# Mutating a minibinder against a Chitinophagaceae thioredoxin family protein

Target sequence: MRYLLVTLFIGISVLSAKAQQYEVVKDRTGKNLLKGFVTDSILRADTINYKWFGEHQAAYTPPETVVKAFADTKDNVSILIFFGTWCADSHYVIPRFYKILEQVGFDKNRLTVFALDRTKKDNAHFATNMNIAHVPTIIILKDGKELGRVVEYGPSGKFDEELATILKKAM

Starting binder sequence: DAKRIMKSILEEKLEAAIKSLEKVFSLAKKLDENPGDKELRKKQREAIETFFRDNERFASEALKYYQ

The predicted pose of the binder on its target:
């Protein structure tokens, strides 16, 4: 009885201490990329490999209309991001998107971010089941239902204004 | 008092999100072993949709602690 309970608690503790949500993998040219669940902490911490993150944030001032659309809806939506650390379009869009979220104090628990390999795959088929064909893709959810998405820069080429238009549906 | 009740509710919601995510990863493993199985793919798609639908505010935190 006593040894069984101790063994159970030890087993639970070992399982709960193990957490690696993403891998570092190599593409065909030998460059490292991230694959799986990530946060911006990785992109901010490694200023050598992800220098583009700070550079693209510094180059961007979110338009007031975009900031307002996010501010007005931030408690009503959740957001999915699929991107590639190898992808130039992702280098442009993702840091700018995070700057918008920072300005409005968007709850990070409402944000879920997947890094994809060059075949657009994560580790658990999230990208496939969300029909991700190109990166970056940003999806707006309300009550678990997709309101819309912006693929790469969007039809207008202004991904931030495209997102603001989608967010108006959450009002 | 209200803080203690809110913390207990949040812990229950996180545990539910983790259980929902366990189903997603279990089906992903089965699908990796049987990649052409259309029924497994449908079940995993439904599990992913359920995960985000039922756990909107806890999905990211559940992913942080699972695997």
């Amino acid at each position: 009885m006593r040894y069984l309970l101790v063994t159970l608690f030890i087993g639970i503790s070992v399982l709960s201490a193990k957490a690696q949500q993403y891998e570092v993998v190599k593409d065909r040219t030998g460059k490292n990329l991230l694959k799986g669940f990530v946060t911006d902490s990785i992109l901010r911490a490694d200023t050598i490999n992800y220098k583009w993150f700070g550079e693209h944030q510094a180059a961007y001032t979110p338009p007031e209309t975009v900031v307002k659309a996010f501010a007005d809806t931030k408690d009503n939506v959740s957001i999915l991001i699929f991107f590639g650390t190898w992808c130039a379009d992702s280098h442009y869009v993702i840091p700018r998107f995070y700057k918008i979220l920072e300005q409005v104090g968007f709850d990070k628990n409402r944000l879920t971010v997947f890094a994809l390999d060059r075949t657009k795959k994560d580790n658990a088929h999230f990208a496939t089941n969300m029909n991700i064909a190109h990166v970056p893709t940003i999806i707006i959810l309300k009550d678990g239902k997709e309101l819309g998405r912006v693929v790469e820069y969007g039809p207008s080429g202004k991904f931030d204004e495209e997102l603001a238009t989608i967010l108006k549906k959450a009002m | 008092d209200a803080k203690r009740i809110m913390k207990s509710i949040l812990e229950e919601k996180l545990e539910a999100a983790i259980k929902s995510l366990e189903k997603v990863f279990s089906l992903a493993k089965k699908l990796d072993e049987n990649p052409g199985d259309k029924e497994l793919r449908k079940k995993q798609r439904e599990a992913i949709e359920t995960f985000f639908r039922d756990n909107e505010r806890f999905a990211s935190e559940a992913l942080k602690y699972y695997q």

The target was a thioredoxin family protein from Chitinophagaceae, and the binder was a 67-residue minibinder with two main helices. The site combined hydrophobic target residues, including F37, L80, F114 and F126, with polar ones such as S78, N109, H125 and N129, and the charged R110 and D143. All structures and binding effects described here were computed, and none was measured in a laboratory.

Every mutation was made in the binder. Each mutant was compared with the parent, meaning the best design up to that point.

## Q44->L/E61->Q

Both positions lay in helix 2. Q44 rested against target H125 and formed hydrogen bonds to N129 and the backbone of A124, while E61 only grazed target N109. Predicted binding was improved, and this mutant became the parent.

L44 gave up the hydrogen bonds but stayed against H125, and Q61 settled onto N109. Elsewhere, binder L31 left target H125, binder F52 left target T112, and binder E56 lost its salt bridge to target R110. A nonpolar neighbor for the histidine ring or a neutral amide beside N109 may have outweighed these losses, but the two mutations were not tested separately.

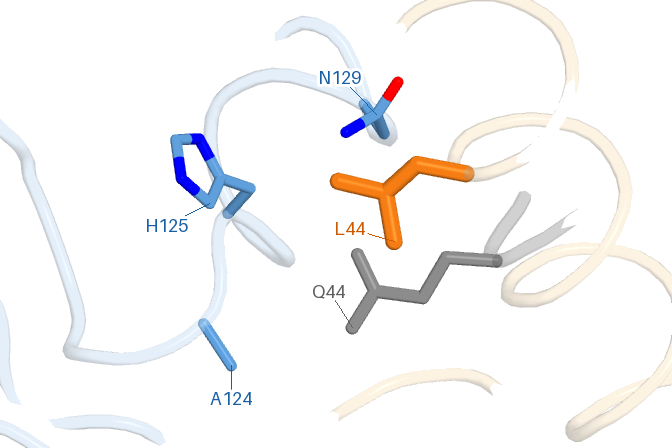
Q44->L beside target A124, H125 and N129, with the old side chain in gray, the new one in orange and target residues in blue. Here and below, any dashes link polar atoms that lie close in one sampled model; the text goes by what most predictions agree on, which may be fewer bonds.

## L14->G

L14, in helix 1, had no lasting contact with the target. Replacing it was predicted to be very harmful. G14 made no steady contact either, so the interface offered no explanation. Glycine favors helices poorly and leaves no side chain to support its neighbors, which may have weakened the binder's own fold.

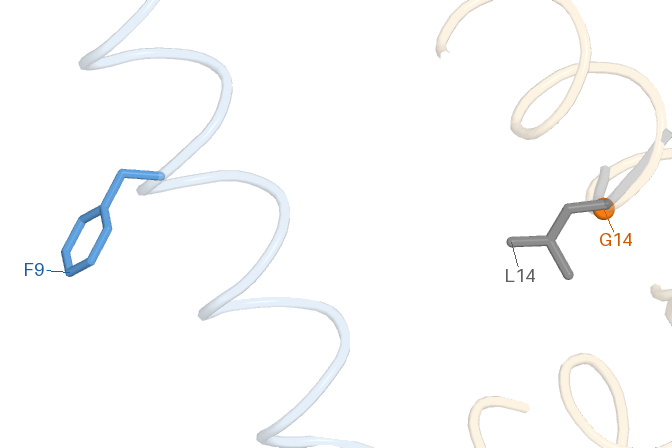
L14->G, with target F9.

## F52->L/S60->N

In helix 2, F52 lay against target L80 and F126. S60 touched target N109 and hydrogen-bonded to the backbone of L111. Predicted binding was greatly reduced.

N60 kept the serine's contacts and reached target F37 as well, whereas L52 held L80 but lost F126. Poorer filling of this hydrophobic patch was a plausible cause, although the larger residue at 60 could also have contributed.

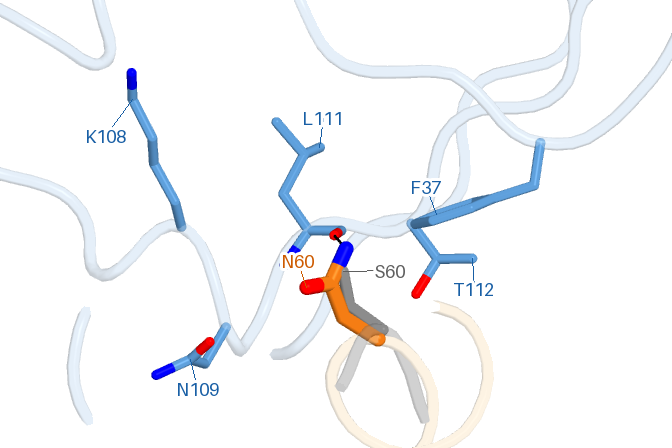
S60->N among target F37, N109, L111 and T112.

## D32->P/Y65->D

D32 in helix 1 formed a hydrogen bond to target H125, and Y65 in helix 2 leaned on target V14 and A17. The pair of mutations was predicted to be severely harmful, and the binder could no longer be placed reliably. Proline lacks the backbone NH used in helical hydrogen bonding and cannot replace the aspartate's bond, while D65 put a charge where a ring had met nonpolar residues. Either could have been responsible.

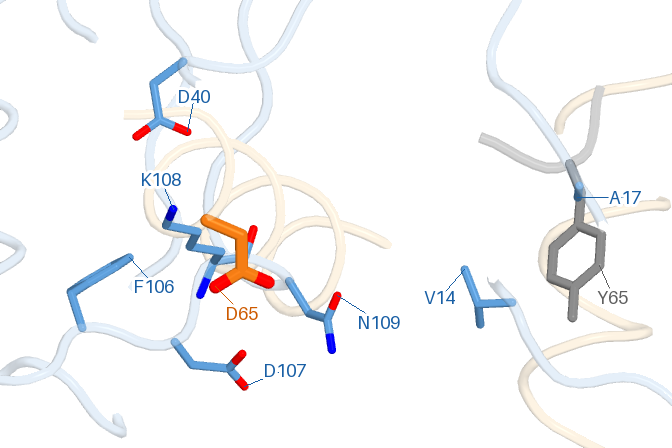
Y65->D laid onto the parent's pose, near target V14, A17 and N109.

## E56->Y

E56 in helix 2 hydrogen-bonded to the side chain of target S78 and to the backbone at S78, D143 and G144. With tyrosine there, predicted binding was sharply reduced and no dependable pose emerged. A carboxylate can accept hydrogen bonds from several directions at once, an arrangement that a bulky ring with one hydroxyl probably could not reproduce.

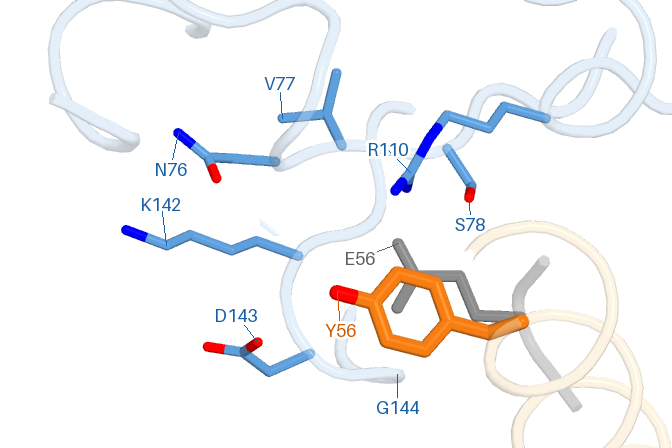
E56->Y overlaid on the parent's pose, with target S78, R110, D143 and G144.

## R4->E

R4 sat near the start of helix 1 and had no persistent target partner. This charge reversal was predicted to be helpful, and it was carried forward in a new parent.

E4 also stayed clear of the target, but binder F52 now reached target M130, and binder E56 lay against target L141 and K142. The effect was presumably indirect. A negative charge near a helix's N terminus complements the helix dipole, and the change also lowered the binder's net charge, but the contacts did not establish a cause.

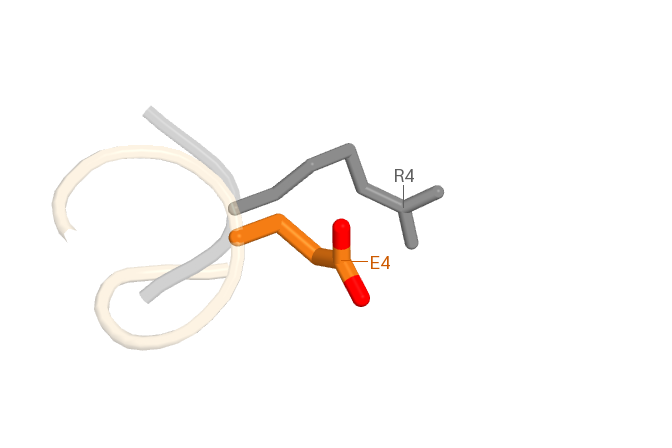
R4->E, with no target residue close enough to be drawn.

## R45->K/E56->K

R45 in helix 2 rested on target N129. E56 was now nestled between target S78 and the segment from L141 to G144, hydrogen-bonding to S78 and the backbone of D143 and G144. Predicted binding was much reduced, and the binder's position became uncertain. Lysine preserved the charge at 45 but reversed it at 56, exchanging a hydrogen-bond acceptor for a donor. The latter seemed the likelier problem, though it was not isolated.

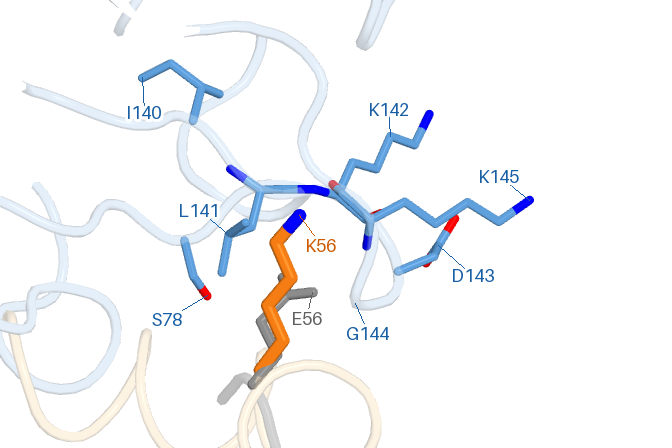
E56->K placed on the parent's pose, beside target S78 and L141 through G144.

## E56->L/A59->G

This mutant replaced E56, with its bonds to target S78, D143 and G144, along with A59, which brushed target T112 from the same helix. The combination was predicted to be highly harmful and gave no trustworthy binding arrangement. A leucine side chain cannot form hydrogen bonds, so it would have left the glutamate's polar partners unsatisfied. Glycine may also have loosened helix 2.

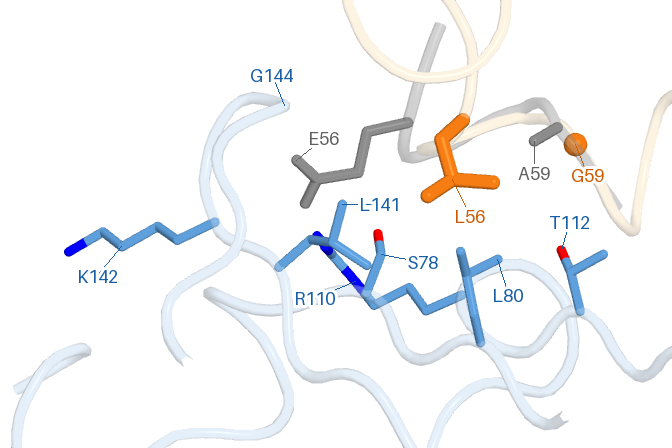
E56->L/A59->G with target S78, L80, T112, L141 and G144.

## R53->T/Y66->L

R53 in helix 2 lay over target G144, whereas Y66, in the terminal loop, had no regular target contact. Predicted binding was greatly reduced, with no well-defined placement of the binder. Threonine is short, branched at its beta carbon and less suited to a helix, so it may have lost G144 or disturbed the turn leading to E56. A contribution from Y66->L could not be excluded.

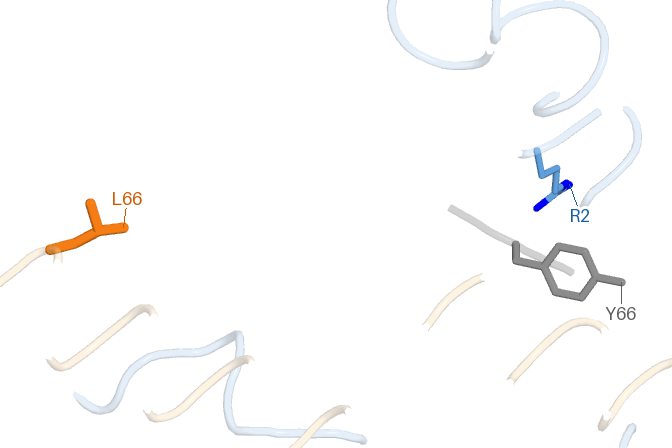
Y66->L superimposed on the parent's pose, with target R2.

## R45->Q

Here R45, the helix 2 neighbor of target N129, was changed alone. The mutation was predicted to be very harmful.

Q45 still touched N129, but the binder shifted. Its F52 lost target M130, and its E56 drew away from target L141 and K142 and came close to the like charge of D143. Arginine's length or charge may have helped to set the pose, in a way that contact with N129 alone did not capture.

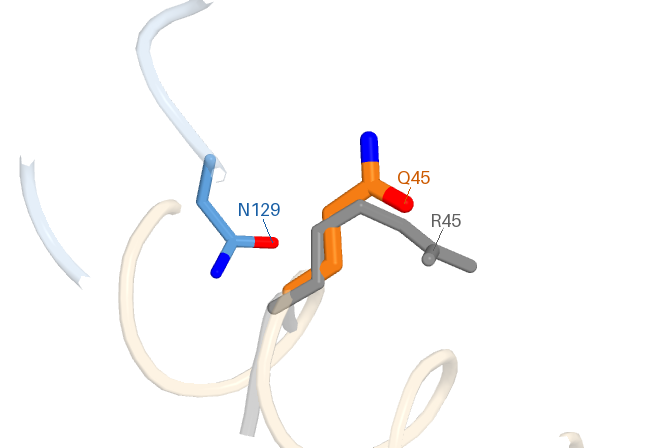
R45->Q next to target N129.

## F25->L/I48->A

F25 in helix 1 covered target A124, and I48 in helix 2 lay against target F126 and N129. Making both smaller strongly reduced predicted binding. The pose moved, L25 only skimmed A124, and A48 kept N129 but lost F126. Both helices probably needed their nonpolar bulk to fit this part of the target, although the share of each mutation was unknown.

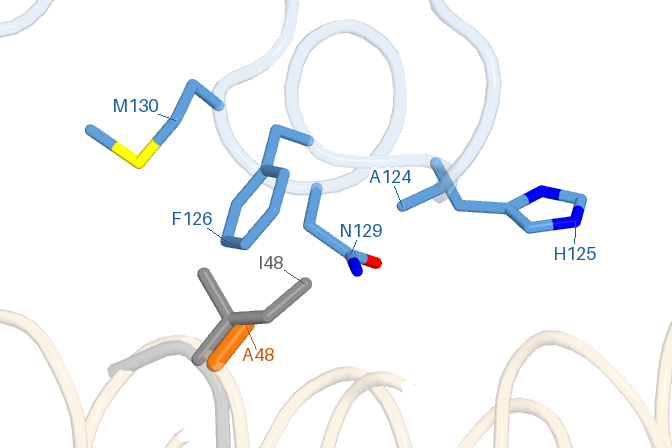
I48->A beside target A124, H125, F126, N129 and M130.

## L21->K/K64->H

L21 in helix 1 made slight contact with target F126, and K64 in helix 2 lay along target F37. These mutations were predicted to be markedly harmful.

The binder moved to a different pose, in which K21 met target Q21 and F37 and hydrogen-bonded to the backbone of A17, while H64 had no steady partner. Binder E56 regained its salt bridge to target R110 but no longer lay against S78 or L141, and binder F52 traded target M130 for L141. The new polar contacts apparently did not compensate for the disturbed fit.

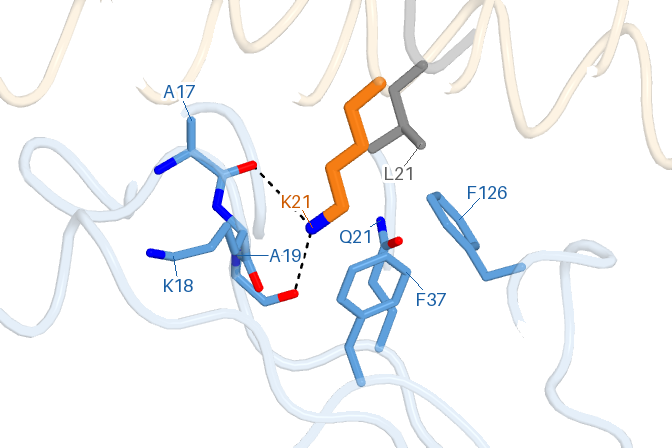
L21->K with target A17, Q21, F37 and F126.

## E56->Q

Glutamine preserved the size of E56 while removing the charge from the group bonded to target S78, D143 and G144. Even so, predicted binding was greatly reduced.

Q56 lost those hydrogen bonds and only brushed target S78, N109, R110 and D143. An amide replaces one accepting oxygen with a donating NH2 group. Together with the other substitutions at 56, this suggested that the site needed the carboxylate itself, probably to accept bonds from the serine hydroxyl and backbone NH groups.

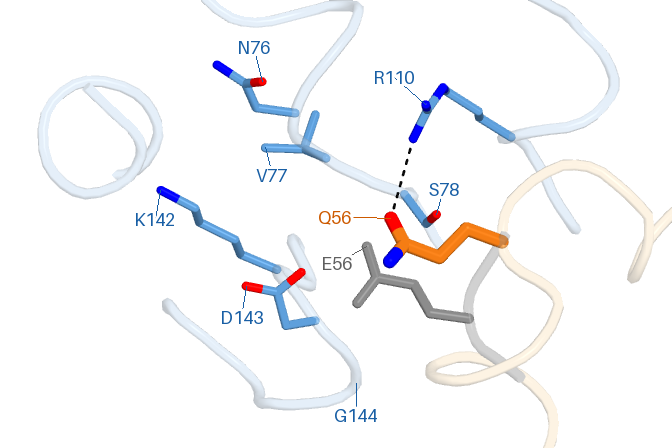
E56->Q among target S78, R110, K142, D143 and G144.

## F52->V/Y66->D

F52 was in contact with target L80, F126 and M130, while Y66 still had no steady partner on the target. The double mutation was predicted to be severely harmful, leaving the pose unresolved. Valine was probably too short to span the hydrophobic patch. However, both mutants that replaced Y66 fared badly, so a role for that tyrosine remained possible.

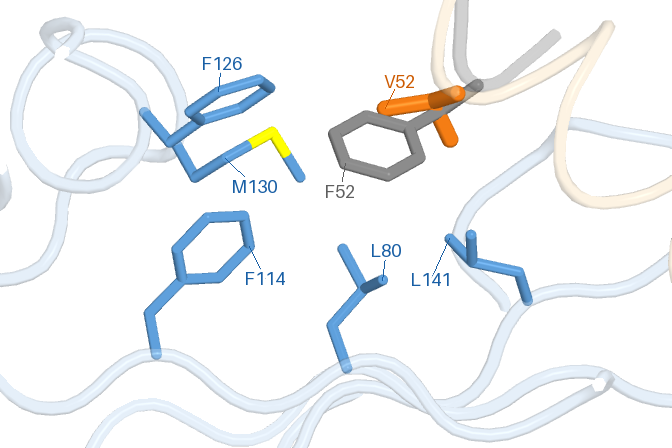
F52->V set onto the parent's pose, with target L80, F114, F126, M130 and L141.

## E15->L/E22->Q

Neither E15 nor E22, both in helix 1, engaged the target consistently. Predicted binding was essentially unchanged, and the parent was retained. L15 and Q22 likewise formed no lasting contacts. Both are good helix formers, which may explain why removing the two negative charges appeared harmless.

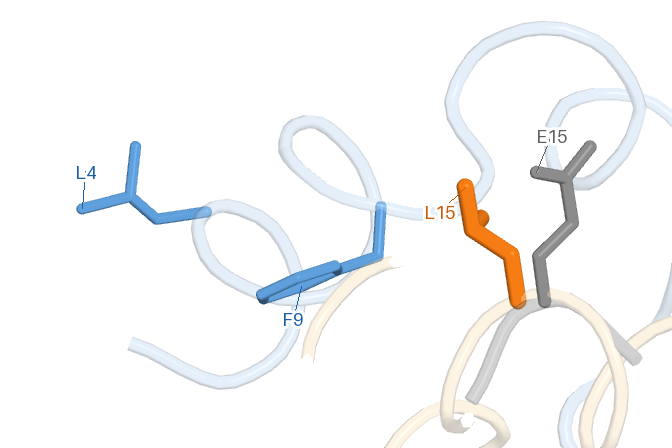
E15->L with target L4 and F9.

## F52->L

This time F52, lying against target L80, F126 and M130, was replaced by leucine with no accompanying mutation. Predicted binding was reduced by a wide margin.

L52 touched the same target residues. Nearby, binder I48 gained target H125 and binder R45 lost target N129. Keeping the same neighbors was evidently not enough: the broad, flat ring probably filled the patch better than a smaller branched chain, in keeping with the other mutants at 52.

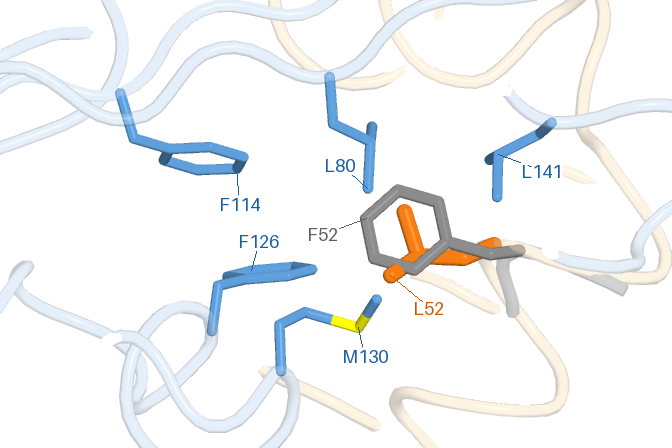
F52->L within the patch of target L80, F114, F126, M130 and L141.

## E15->S/L44->H

E15 had no stable target contact, and L44 rested against target H125. Changing the two was predicted to be very harmful.

S15 made no steady contact. H44 stayed on H125 and restored the hydrogen bond to the target's A124 backbone that Q44 had once made. However, binder F52 lost target M130, and binder E56 lost target L141 and approached the negative D143. Leucine may have suited 44 better than either polar residue, but serine's weaker helix preference at 15 could also have mattered.

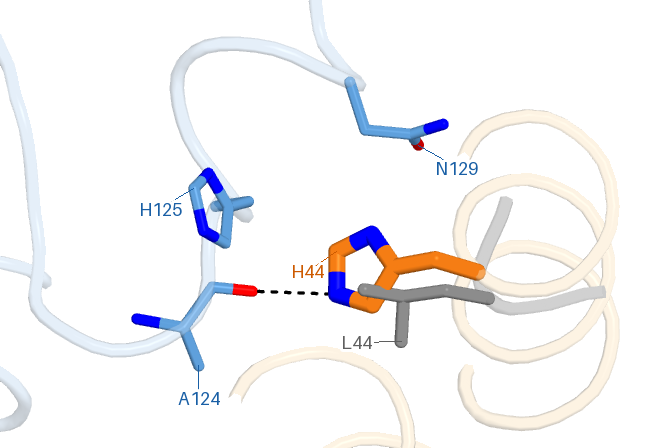
L44->H beside target A124, H125 and N129.

## The final design and what the target favors

The best design carried R4->E/Q44->L/E61->Q. Its predicted binding was greatly improved over the starting design, and its interface was modelled with confidence.

Final binder sequence: DAKEIMKSILEEKLEAAIKSLEKVFSLAKKLDENPGDKELRKKLREAIETFFRDNERFASQALKYYQ

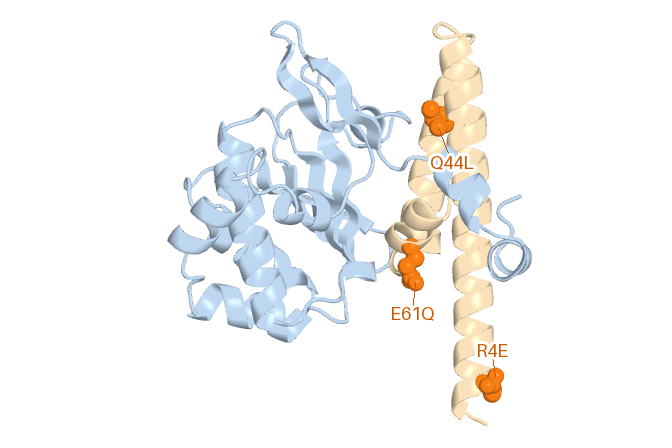
The final complex, with the target in pale blue, the binder in pale orange and side chains that differ from the start as orange spheres.

The clearest predicted preferences were at two binder positions in helix 2. Position 56 favored glutamate, hydrogen-bonded to target S78 and the backbone of D143 and G144. Position 52 favored phenylalanine against target L80, F126 and M130. Single mutations also supported arginine at 45, beside target N129, and two positions without steady target contact: leucine over glycine at 14 and glutamate over arginine at 4.

Paired mutations gave weaker evidence for bulky nonpolar residues at binder positions 25, 44 and 48, facing target A124, H125 and F126, and for glutamine at 61 by target N109. Binder D32, R53, S60 and K64 also belonged to the modelled interface but were never changed alone.

The predictions argued against replacing the carboxylate at 56, shrinking the hydrophobic side chains around target F126, or putting glycine or proline into the helices. They favored preserving the fit around binder F52 and E56 over adding polar contacts elsewhere.